# Side-chain swaps in a minibinder against 3-dehydroquinate dehydratase

The target is a bacterial 3-dehydroquinate dehydratase.

Target sequence: MAEIDKLLQQEARSLSCQVVTLQSNHEGVLVDAIQAARTQHQGILINAGAYTHTSVALRDALAAVALPVVEVHLSNIYQREPFRHHSFIAPVAVGQISGFGAESYRLGLLALVHTLKTGARAN

Starting binder: DNSGYNTLKIDTEDDKERGVYILVLYFKEKGEKEYRLPGVIVFKTKSLFDYFIEYFRRVAEANGWLFILN

This is the structural model for those sequences.
Amino acid sequence: MAEIDKLLQQEARSLSCQVVTLQSNHEGVLVDAIQAARTQHQGILINAGAYTHTSVALRDALAAVALPVVEVHLSNIYQREPFRHHSFIAPVAVGQISGFGAESYRLGLLALVHTLKTGARAN
Amino acid sequence: DNSGYNTLKIDTEDDKERGVYILVLYFKEKGEKEYRLPGVIVFKTKSLFDYFIEYFRRVAEANGWLFILN
Repeated sequence: MAEIDKLLQQEARSLSCQVVTLQSNHEGVLVDAIQAARTQHQGILINAGAYTHTSVALRDALAAVALPVVEVHLSNIYQREPFRHHSFIAPVAVGQISGFGAESYRLGLLALVHTLKTGARAN
Repeated sequence: DNSGYNTLKIDTEDDKERGVYILVLYFKEKGEKEYRLPGVIVFKTKSLFDYFIEYFRRVAEANGWLFILN
């Protein structure tokens, strides 16, 4: 986690943006953080771990705050079998980056910032 | 394929059924077998898709790699 946090802070400086990180194994903590982001942040970069495949609560919280969302995974969760591609996060995300290890987060931040510059602004 | 160069190749797919664009990356070192990088990138917008194609093109350029887009 510290390696990923350092990588994100370095990339945020390069992109002239600020990144606030949170890690929790608790679904409710993550839901609360997502809800708080509505008024505190402009976008969300999320690795929901196992909750990716099970959490309606996270999906609904992300949908409700209506911020740009990029989903990331350390390992490649993309499978050949369609029935194994259920990400509860993917329907509310503008993109998914998986399988690049810690680099998935850096690429995800790039995608999020690009989305904010081109999609969230009227101009 | 290019015996004198390292090569970064992007294989792309426009999956209209799911409404997404998919990028998969391959790398080939000079004299070695091409291999697929372990990751996949999926975007709902063409803007992100085009941005990342250009991003990887610039990565290849900075490293002196041949860039191939399929």

All structures and binding effects described here are computed, and none has been measured.

## Round 1: leucine in place of Ser47, alanine in place of Leu48, histidine in place of Phe52

The starting binder is the first reference, the design to beat. In its helix, Ser47 hydrogen-bonds to target His114, Leu48 touches target Val94, Ala111 and His114, and Phe52 rests on target Ile97, Leu107, Leu110 and Ala111.

With these swaps, predicted affinity falls sharply. No reliable complex emerges, perhaps because a hydrogen bond and much nonpolar surface go together.

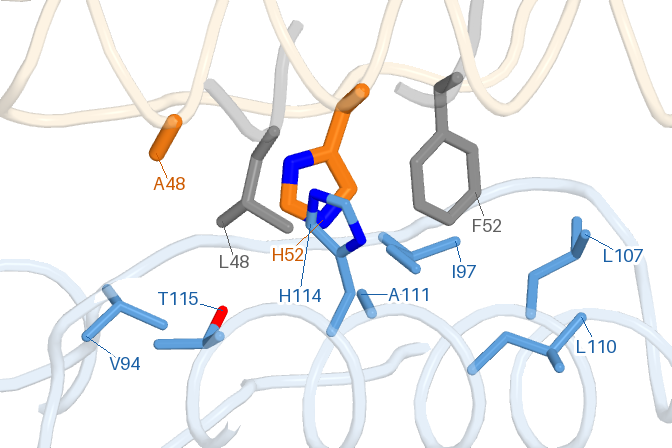
Histidine in place of Phe52 and alanine in place of Leu48 near target Val94, Leu107 and Ala111, with old side chains gray, new ones orange and target residues blue. These views use one predicted model apiece and draw its polar contacts as dashes; the text counts only contacts that most of the models share.

## Round 2: tryptophan in place of Lys44, serine in place of Tyr51, tyrosine in place of Phe52

Binder Lys44, in a loop, hydrogen-bonds to the backbone of target Ala90, Pro91 and Ala93. Binder Tyr51 leans on target His114, and Phe52 covers the nonpolar patch.

Here the swaps greatly lower predicted binding, leaving the binder's placement uncertain. Tryptophan cannot mimic lysine's reach to several backbone oxygens, though the other swaps may also matter.

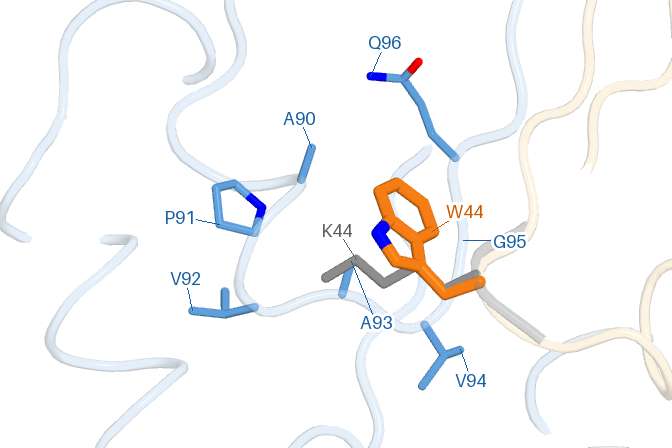
Tryptophan in place of Lys44, beside target Ala90, Pro91 and Ala93.

## Round 3: asparagine in place of Ile41, glutamate in place of Lys44, phenylalanine in place of Tyr55

Binder Ile41, on the edge strand, touches target Ile97 and Phe100. Binder Lys44 bonds to the target's backbone, while Tyr55 hydrogen-bonds to target Arg106 and touches Leu107 and Leu110.

Modelled binding is greatly diminished, with no dependable pose. Glutamate would likely repel the backbone oxygens, and asparagine suits a greasy site poorly, but neither is tested alone.

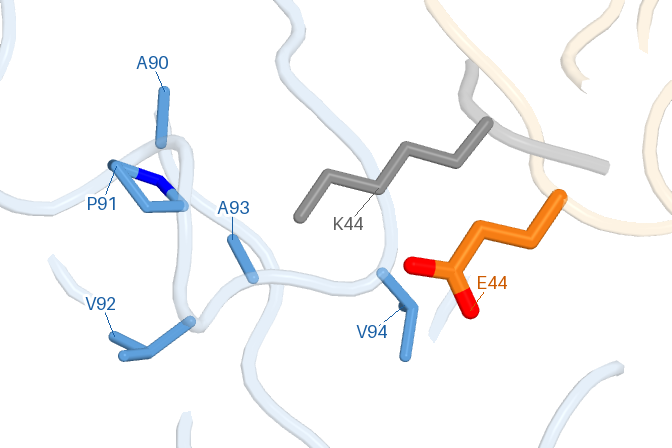
Glutamate in place of Lys44, beside target Ala90, Pro91 and Ala93.

## Round 4: valine in place of Arg18, histidine in place of Gly39, leucine in place of Phe52

Binder Arg18 has no lasting target contact, Gly39 grazes target Ser98, Gly99 and Phe100, and Phe52 sits on the nonpolar patch.

With this trio, predicted affinity drops steeply, and no convincing complex forms. Histidine may crowd the strand, or leucine may underfill the patch.

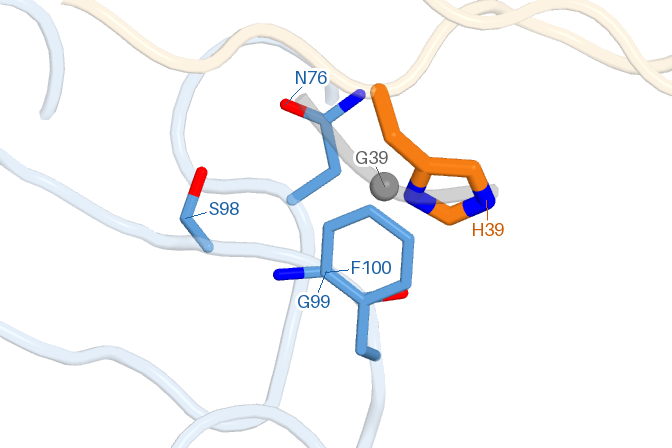
Histidine in place of Gly39, near target Ser98, Gly99 and Phe100.

## Round 5: isoleucine in place of Val42

Binder Val42 pairs with target Gln96 through a backbone hydrogen bond.

Here isoleucine keeps predicted binding steady, and the reference stands. The pairing persists and the longer side chain reaches target Tyr78. Both residues branch near the backbone and suit strands, which probably explains the tolerance.

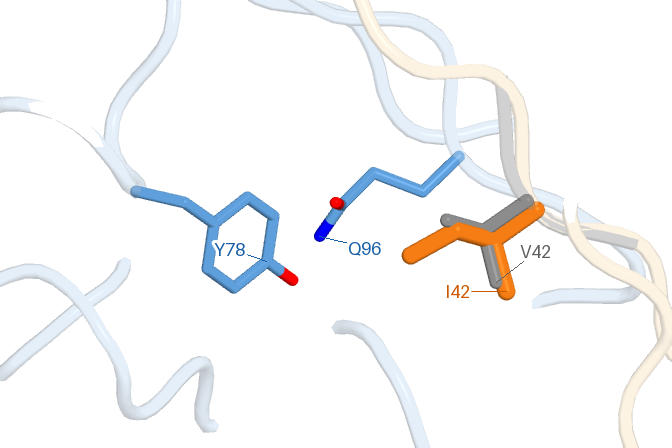
Isoleucine in place of Val42, with target Tyr78 and Gln96.

## Round 6: glutamine in place of Arg36, valine in place of Ile41, arginine in place of Phe52

Binder Arg36 only brushes target Asn76, whereas Ile41 and Phe52 both touch target Ile97 and its nonpolar neighbors.

Computed binding is severely weakened, and the pose becomes unreliable. Burying arginine's charge among leucines is a plausible cause, although the swaps cannot be separated.

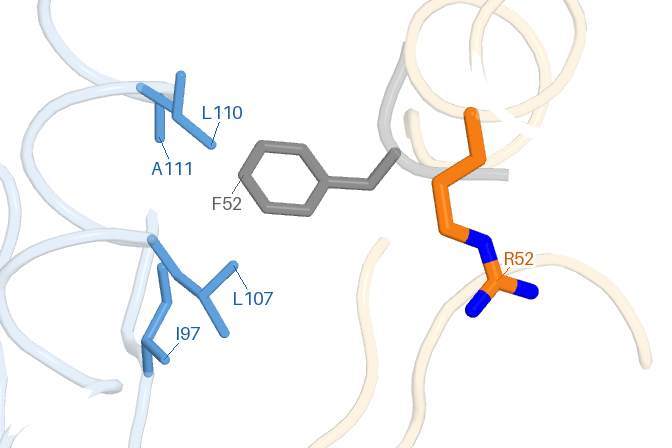
Arginine in place of Phe52, laid onto the reference pose near target Ile97, Leu107, Leu110 and Ala111.

## Round 7: leucine in place of Val40, tyrosine in place of Phe43, tyrosine in place of Leu48

Binder Val40 pairs with the backbone of target Ser98. Binder Phe43 touches target Gly95 and Ala111, and Leu48 lies against target Val94, Ala111 and His114.

With these swaps, predicted affinity falls. Binder Leu40 reaches target Phe83 and Tyr43 bonds to target Thr115, but Tyr48 loses target Val94. Hydrogen bonds from binder Lys44 to target Ala90 and binder Ser47 to target His114 also vanish, suggesting that the added bulk displaces neighbors.

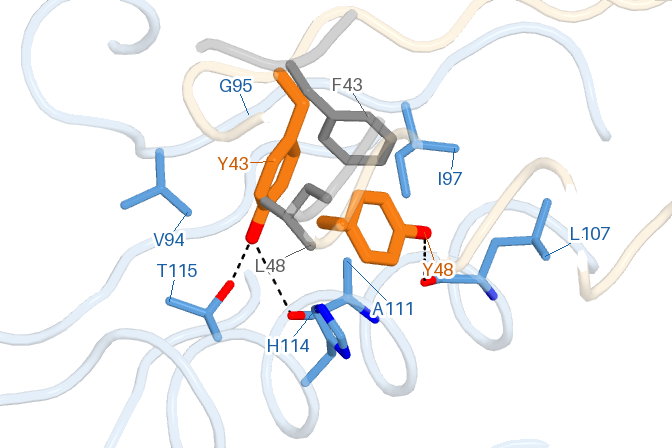
Tyrosines in place of Phe43 and Leu48, near target Val94, Ala111, His114 and Thr115.

## Round 8: phenylalanine in place of Gly39

Binder Gly39, which has no side chain, skims target Ser98, Gly99 and Phe100.

Here phenylalanine sharply lowers predicted binding, and no trustworthy pose remains. The strand probably needs to approach more closely than a ring allows, so light contact need not mean spare room.

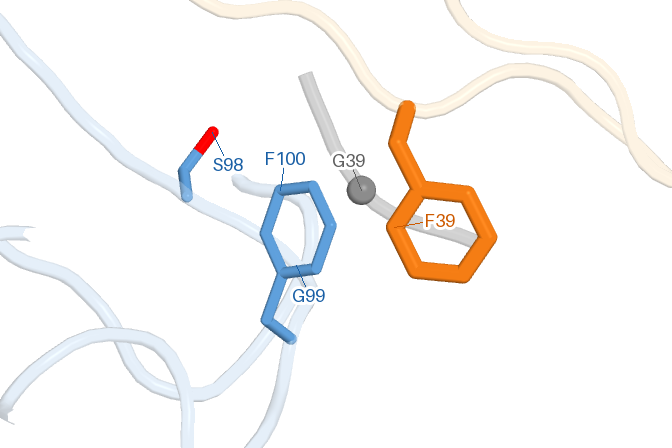
Phenylalanine in place of Gly39, near target Ser98, Gly99 and Phe100.

## Round 9: alanine in place of Tyr55

Binder Tyr55 hydrogen-bonds to target Arg106 and lies against Leu107 and Leu110.

Modelled binding is essentially unaffected, so the reference stays. Alanine loses those contacts, while binder Leu25 picks up target Phe100 and binder Leu37 meets target Gln79. Either the tyrosine contributes little or small gains elsewhere compensate.

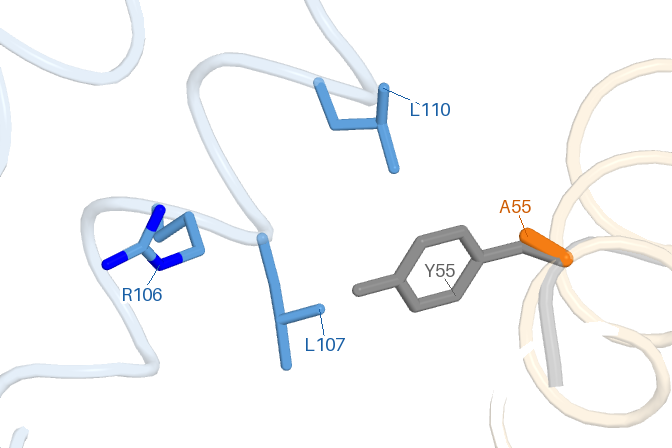
Alanine in place of Tyr55, near target Arg106, Leu107 and Leu110.

## Round 10: lysine in place of Leu48

Binder Leu48 nestles against target Val94, Ala111 and His114.

With lysine, predicted affinity stays about where it was, and the swap is not kept. The new side chain touches target Ala111 and hydrogen-bonds to His114 and Thr115, while binder Ser47 loses its bond to target His114. Lysine's hydrocarbon stem may stand in for leucine as its tip finds polar partners.

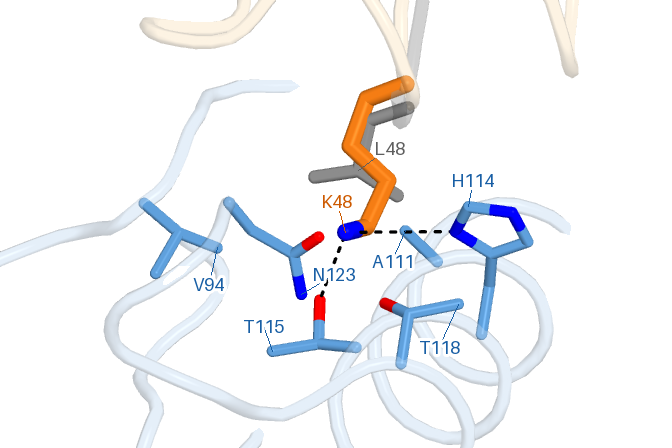
Lysine in place of Leu48, near target Ala111, His114 and Thr115.

## Round 11: glutamine in place of Gly39, threonine in place of Val40, phenylalanine in place of Tyr51

Binder Gly39 and Val40 run alongside target Ser98, with Val40 bonded to its backbone. Binder Tyr51 touches target His114.

Here the swaps lower predicted binding. Binder Gln39 meets target Gly99 and Phe100, and Phe51 adds target Leu110, but Thr40 loses the strand pairing. Binder Pro38 and Phe43 also lose contacts, as though a side chain at 39 pries the strand away.

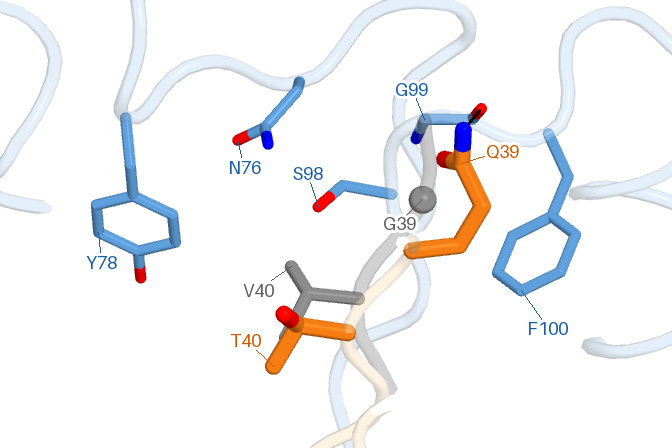
Threonine in place of Val40 and glutamine in place of Gly39, near target Ser98, Gly99 and Phe100.

## Round 12: aspartate in place of Leu37

Binder Leu37 sits in a loop with no lasting target contact.

Computed binding is enhanced by aspartate, and this design becomes the reference. Asp37 makes no steady contact either. Binder Leu25 now touches target Phe100, but it also does so in variants that bring no gain, so the contacts do not explain the result.

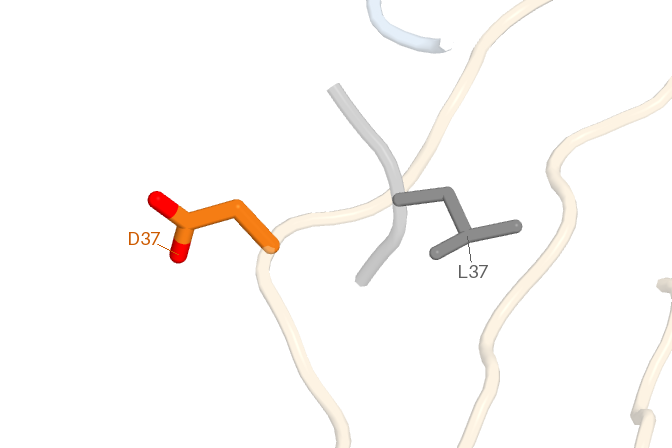
Aspartate in place of Leu37, with the old binder laid onto the new pose and no target residue close enough to draw.

## Round 13: asparagine in place of Val40, leucine in place of Phe43, leucine in place of Tyr55

In the new reference, binder Val40 pairs with target Ser98, Phe43 touches target Gly95 and Ala111, and Tyr55 contacts target Arg106 and Leu110.

With these swaps, predicted affinity falls steeply. The binder sits differently: Asn40 keeps the pairing and bonds to target Asn76, but both leucines make only glancing contact. Since position 55 earlier tolerates alanine, the swaps at 40 and 43 are likelier causes.

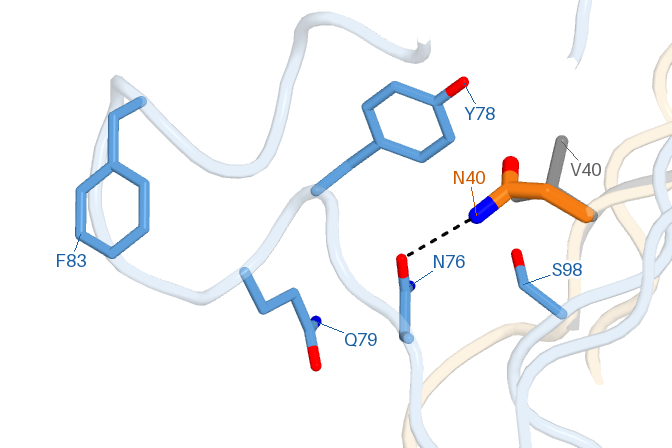
Asparagine in place of Val40, near target Asn76 and Ser98.

## Round 14: serine in place of Phe52

Binder Phe52 rests on target Leu107, Leu110 and Ala111.

Here serine greatly lowers predicted binding. The small polar side chain makes no lasting target contact. This lone swap suggests that the ring is an anchor, consistent with the large predicted losses in every combination that replaces it.

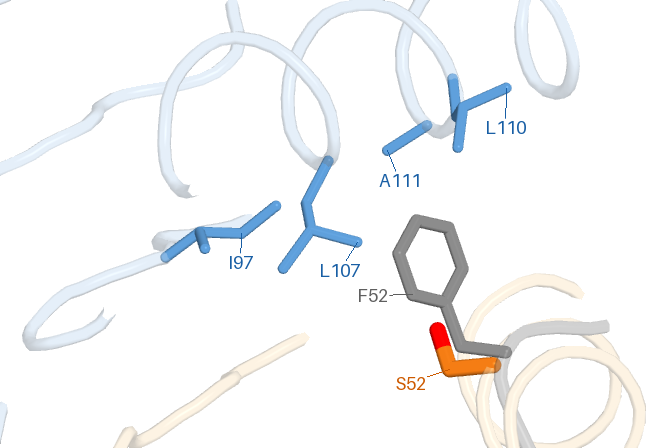
Serine in place of Phe52, near target Leu107, Leu110 and Ala111.

## Round 15: isoleucine in place of Val42

In the reference carrying Asp37, binder Val42 pairs with target Gln96 and touches Phe83.

Modelled binding is about unchanged, and valine stays. Isoleucine keeps the pairing and trades target Phe83 for Tyr78, apparently an even exchange.

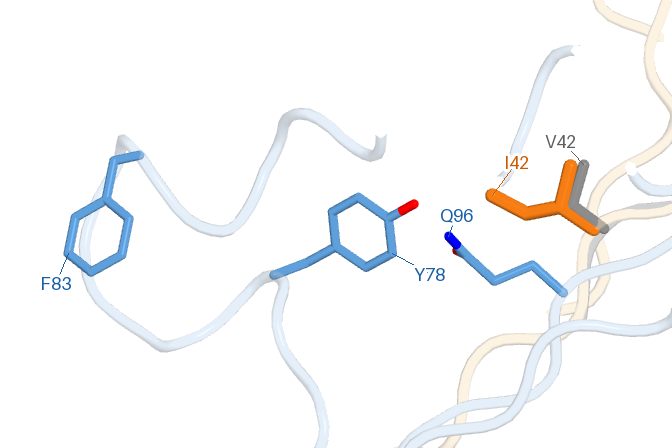
Isoleucine in place of Val42, with target Tyr78, Phe83 and Gln96.

## Round 16: glutamate in place of Leu25

Binder Leu25, on another strand, touches target Phe100.

With glutamate, predicted affinity holds roughly level, and the reference stands. Glu25 still touches that ring, probably through its hydrocarbon stem, while binder Phe56 shifts from target Leu107 to Phe100. This contact seems undemanding.

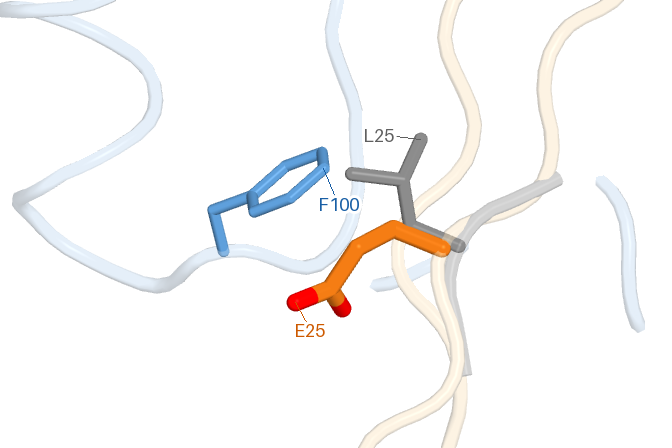
Glutamate in place of Leu25, beside target Phe100.

## Round 17: threonine in place of Val24, proline in place of Glu29, phenylalanine in place of Tyr51

Binder Val24, in a strand, and Glu29, in a loop, have no steady target contact. Binder Tyr51 touches target Leu110 and His114.

Here the swaps raise predicted binding, and all three enter the reference. Binder Phe51 keeps both contacts, Thr24 and Pro29 make none, and Lys44 gains target Pro91. Proline may stiffen its loop, or phenylalanine may better suit the nonpolar surface. None earns the credit alone, and Phe51 also appears in round 11's predicted loss.

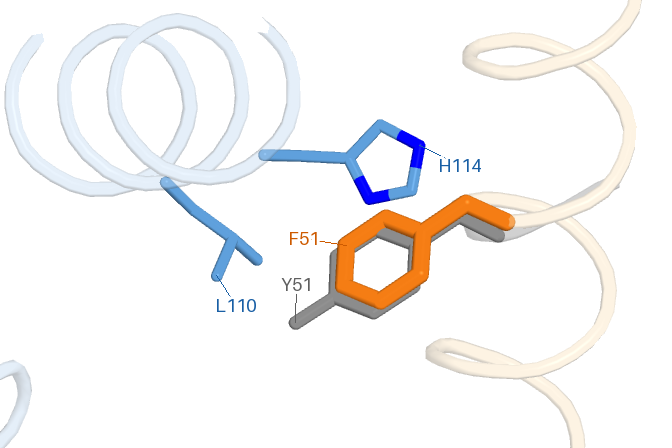
Phenylalanine in place of Tyr51, beside target Leu110 and His114.

## Round 18: isoleucine in place of Val42, valine in place of Phe43, asparagine in place of Gly64

Binder Val42 pairs with target Gln96, Phe43 touches target Gly95 and Ala111, and Gly64 lies in a loop without steady target contact.

Computed binding is diminished. Binder Ile42 keeps the pairing and reaches target Tyr78, but Val43 only grazes target Val94 and Gly95, and Phe52 loses target Leu110. Isoleucine alone is neutral in earlier predictions, so the missing ring is a reasonable suspect, though Asn64 could disturb its loop without touching the target.

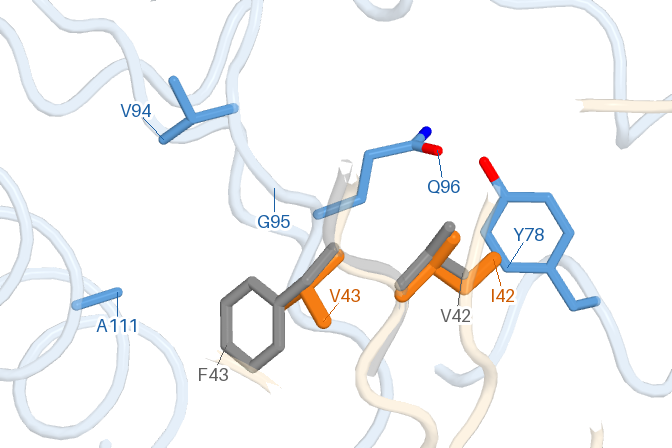
Isoleucine in place of Val42 and valine in place of Phe43, near target Tyr78, Gly95, Gln96 and Ala111.

## The best design

The round 17 design is the best overall, carrying Thr24, Pro29, Asp37 and Phe51. Its interface is confidently modelled, and it is predicted to bind far better than the start.

Final binder: DNSGYNTLKIDTEDDKERGVYILTLYFKPKGEKEYRDPGVIVFKTKSLFDFFIEYFRRVAEANGWLFILN

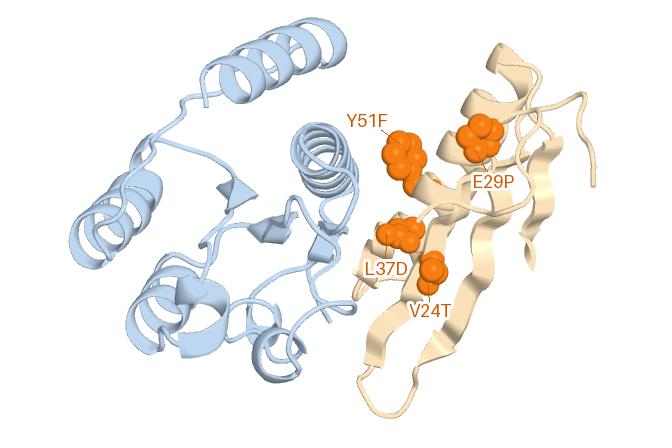
The whole final complex, with the target pale blue, the binder pale orange and side chains that differ from the start as orange spheres.

## What this target wants from a binder

The predictions favor an edge strand whose residues 40 and 42 pair with target Ser98 and Gln96. They favor glycine at binder position 39, valine at 40, isoleucine at 41, valine or isoleucine at 42, and phenylalanine at 43. Binder Lys44 follows, bonding to the backbone of target Ala90, Pro91 and Ala93. The evidence for 40, 41, 43 and 44 comes only from combined swaps.

In the binder's helix, the predictions favor Phe52 against target Leu107, Leu110 and Ala111, with an aromatic ring at 51 and leucine or lysine at 48 beside target His114. Binder positions 25 and 55 appear forgiving, and Asp37 helps in the model without steady target contact.

The predictions argue most clearly against bulk at binder position 39 and a small polar residue at 52, and more tentatively against shrinking Phe43 or replacing Lys44.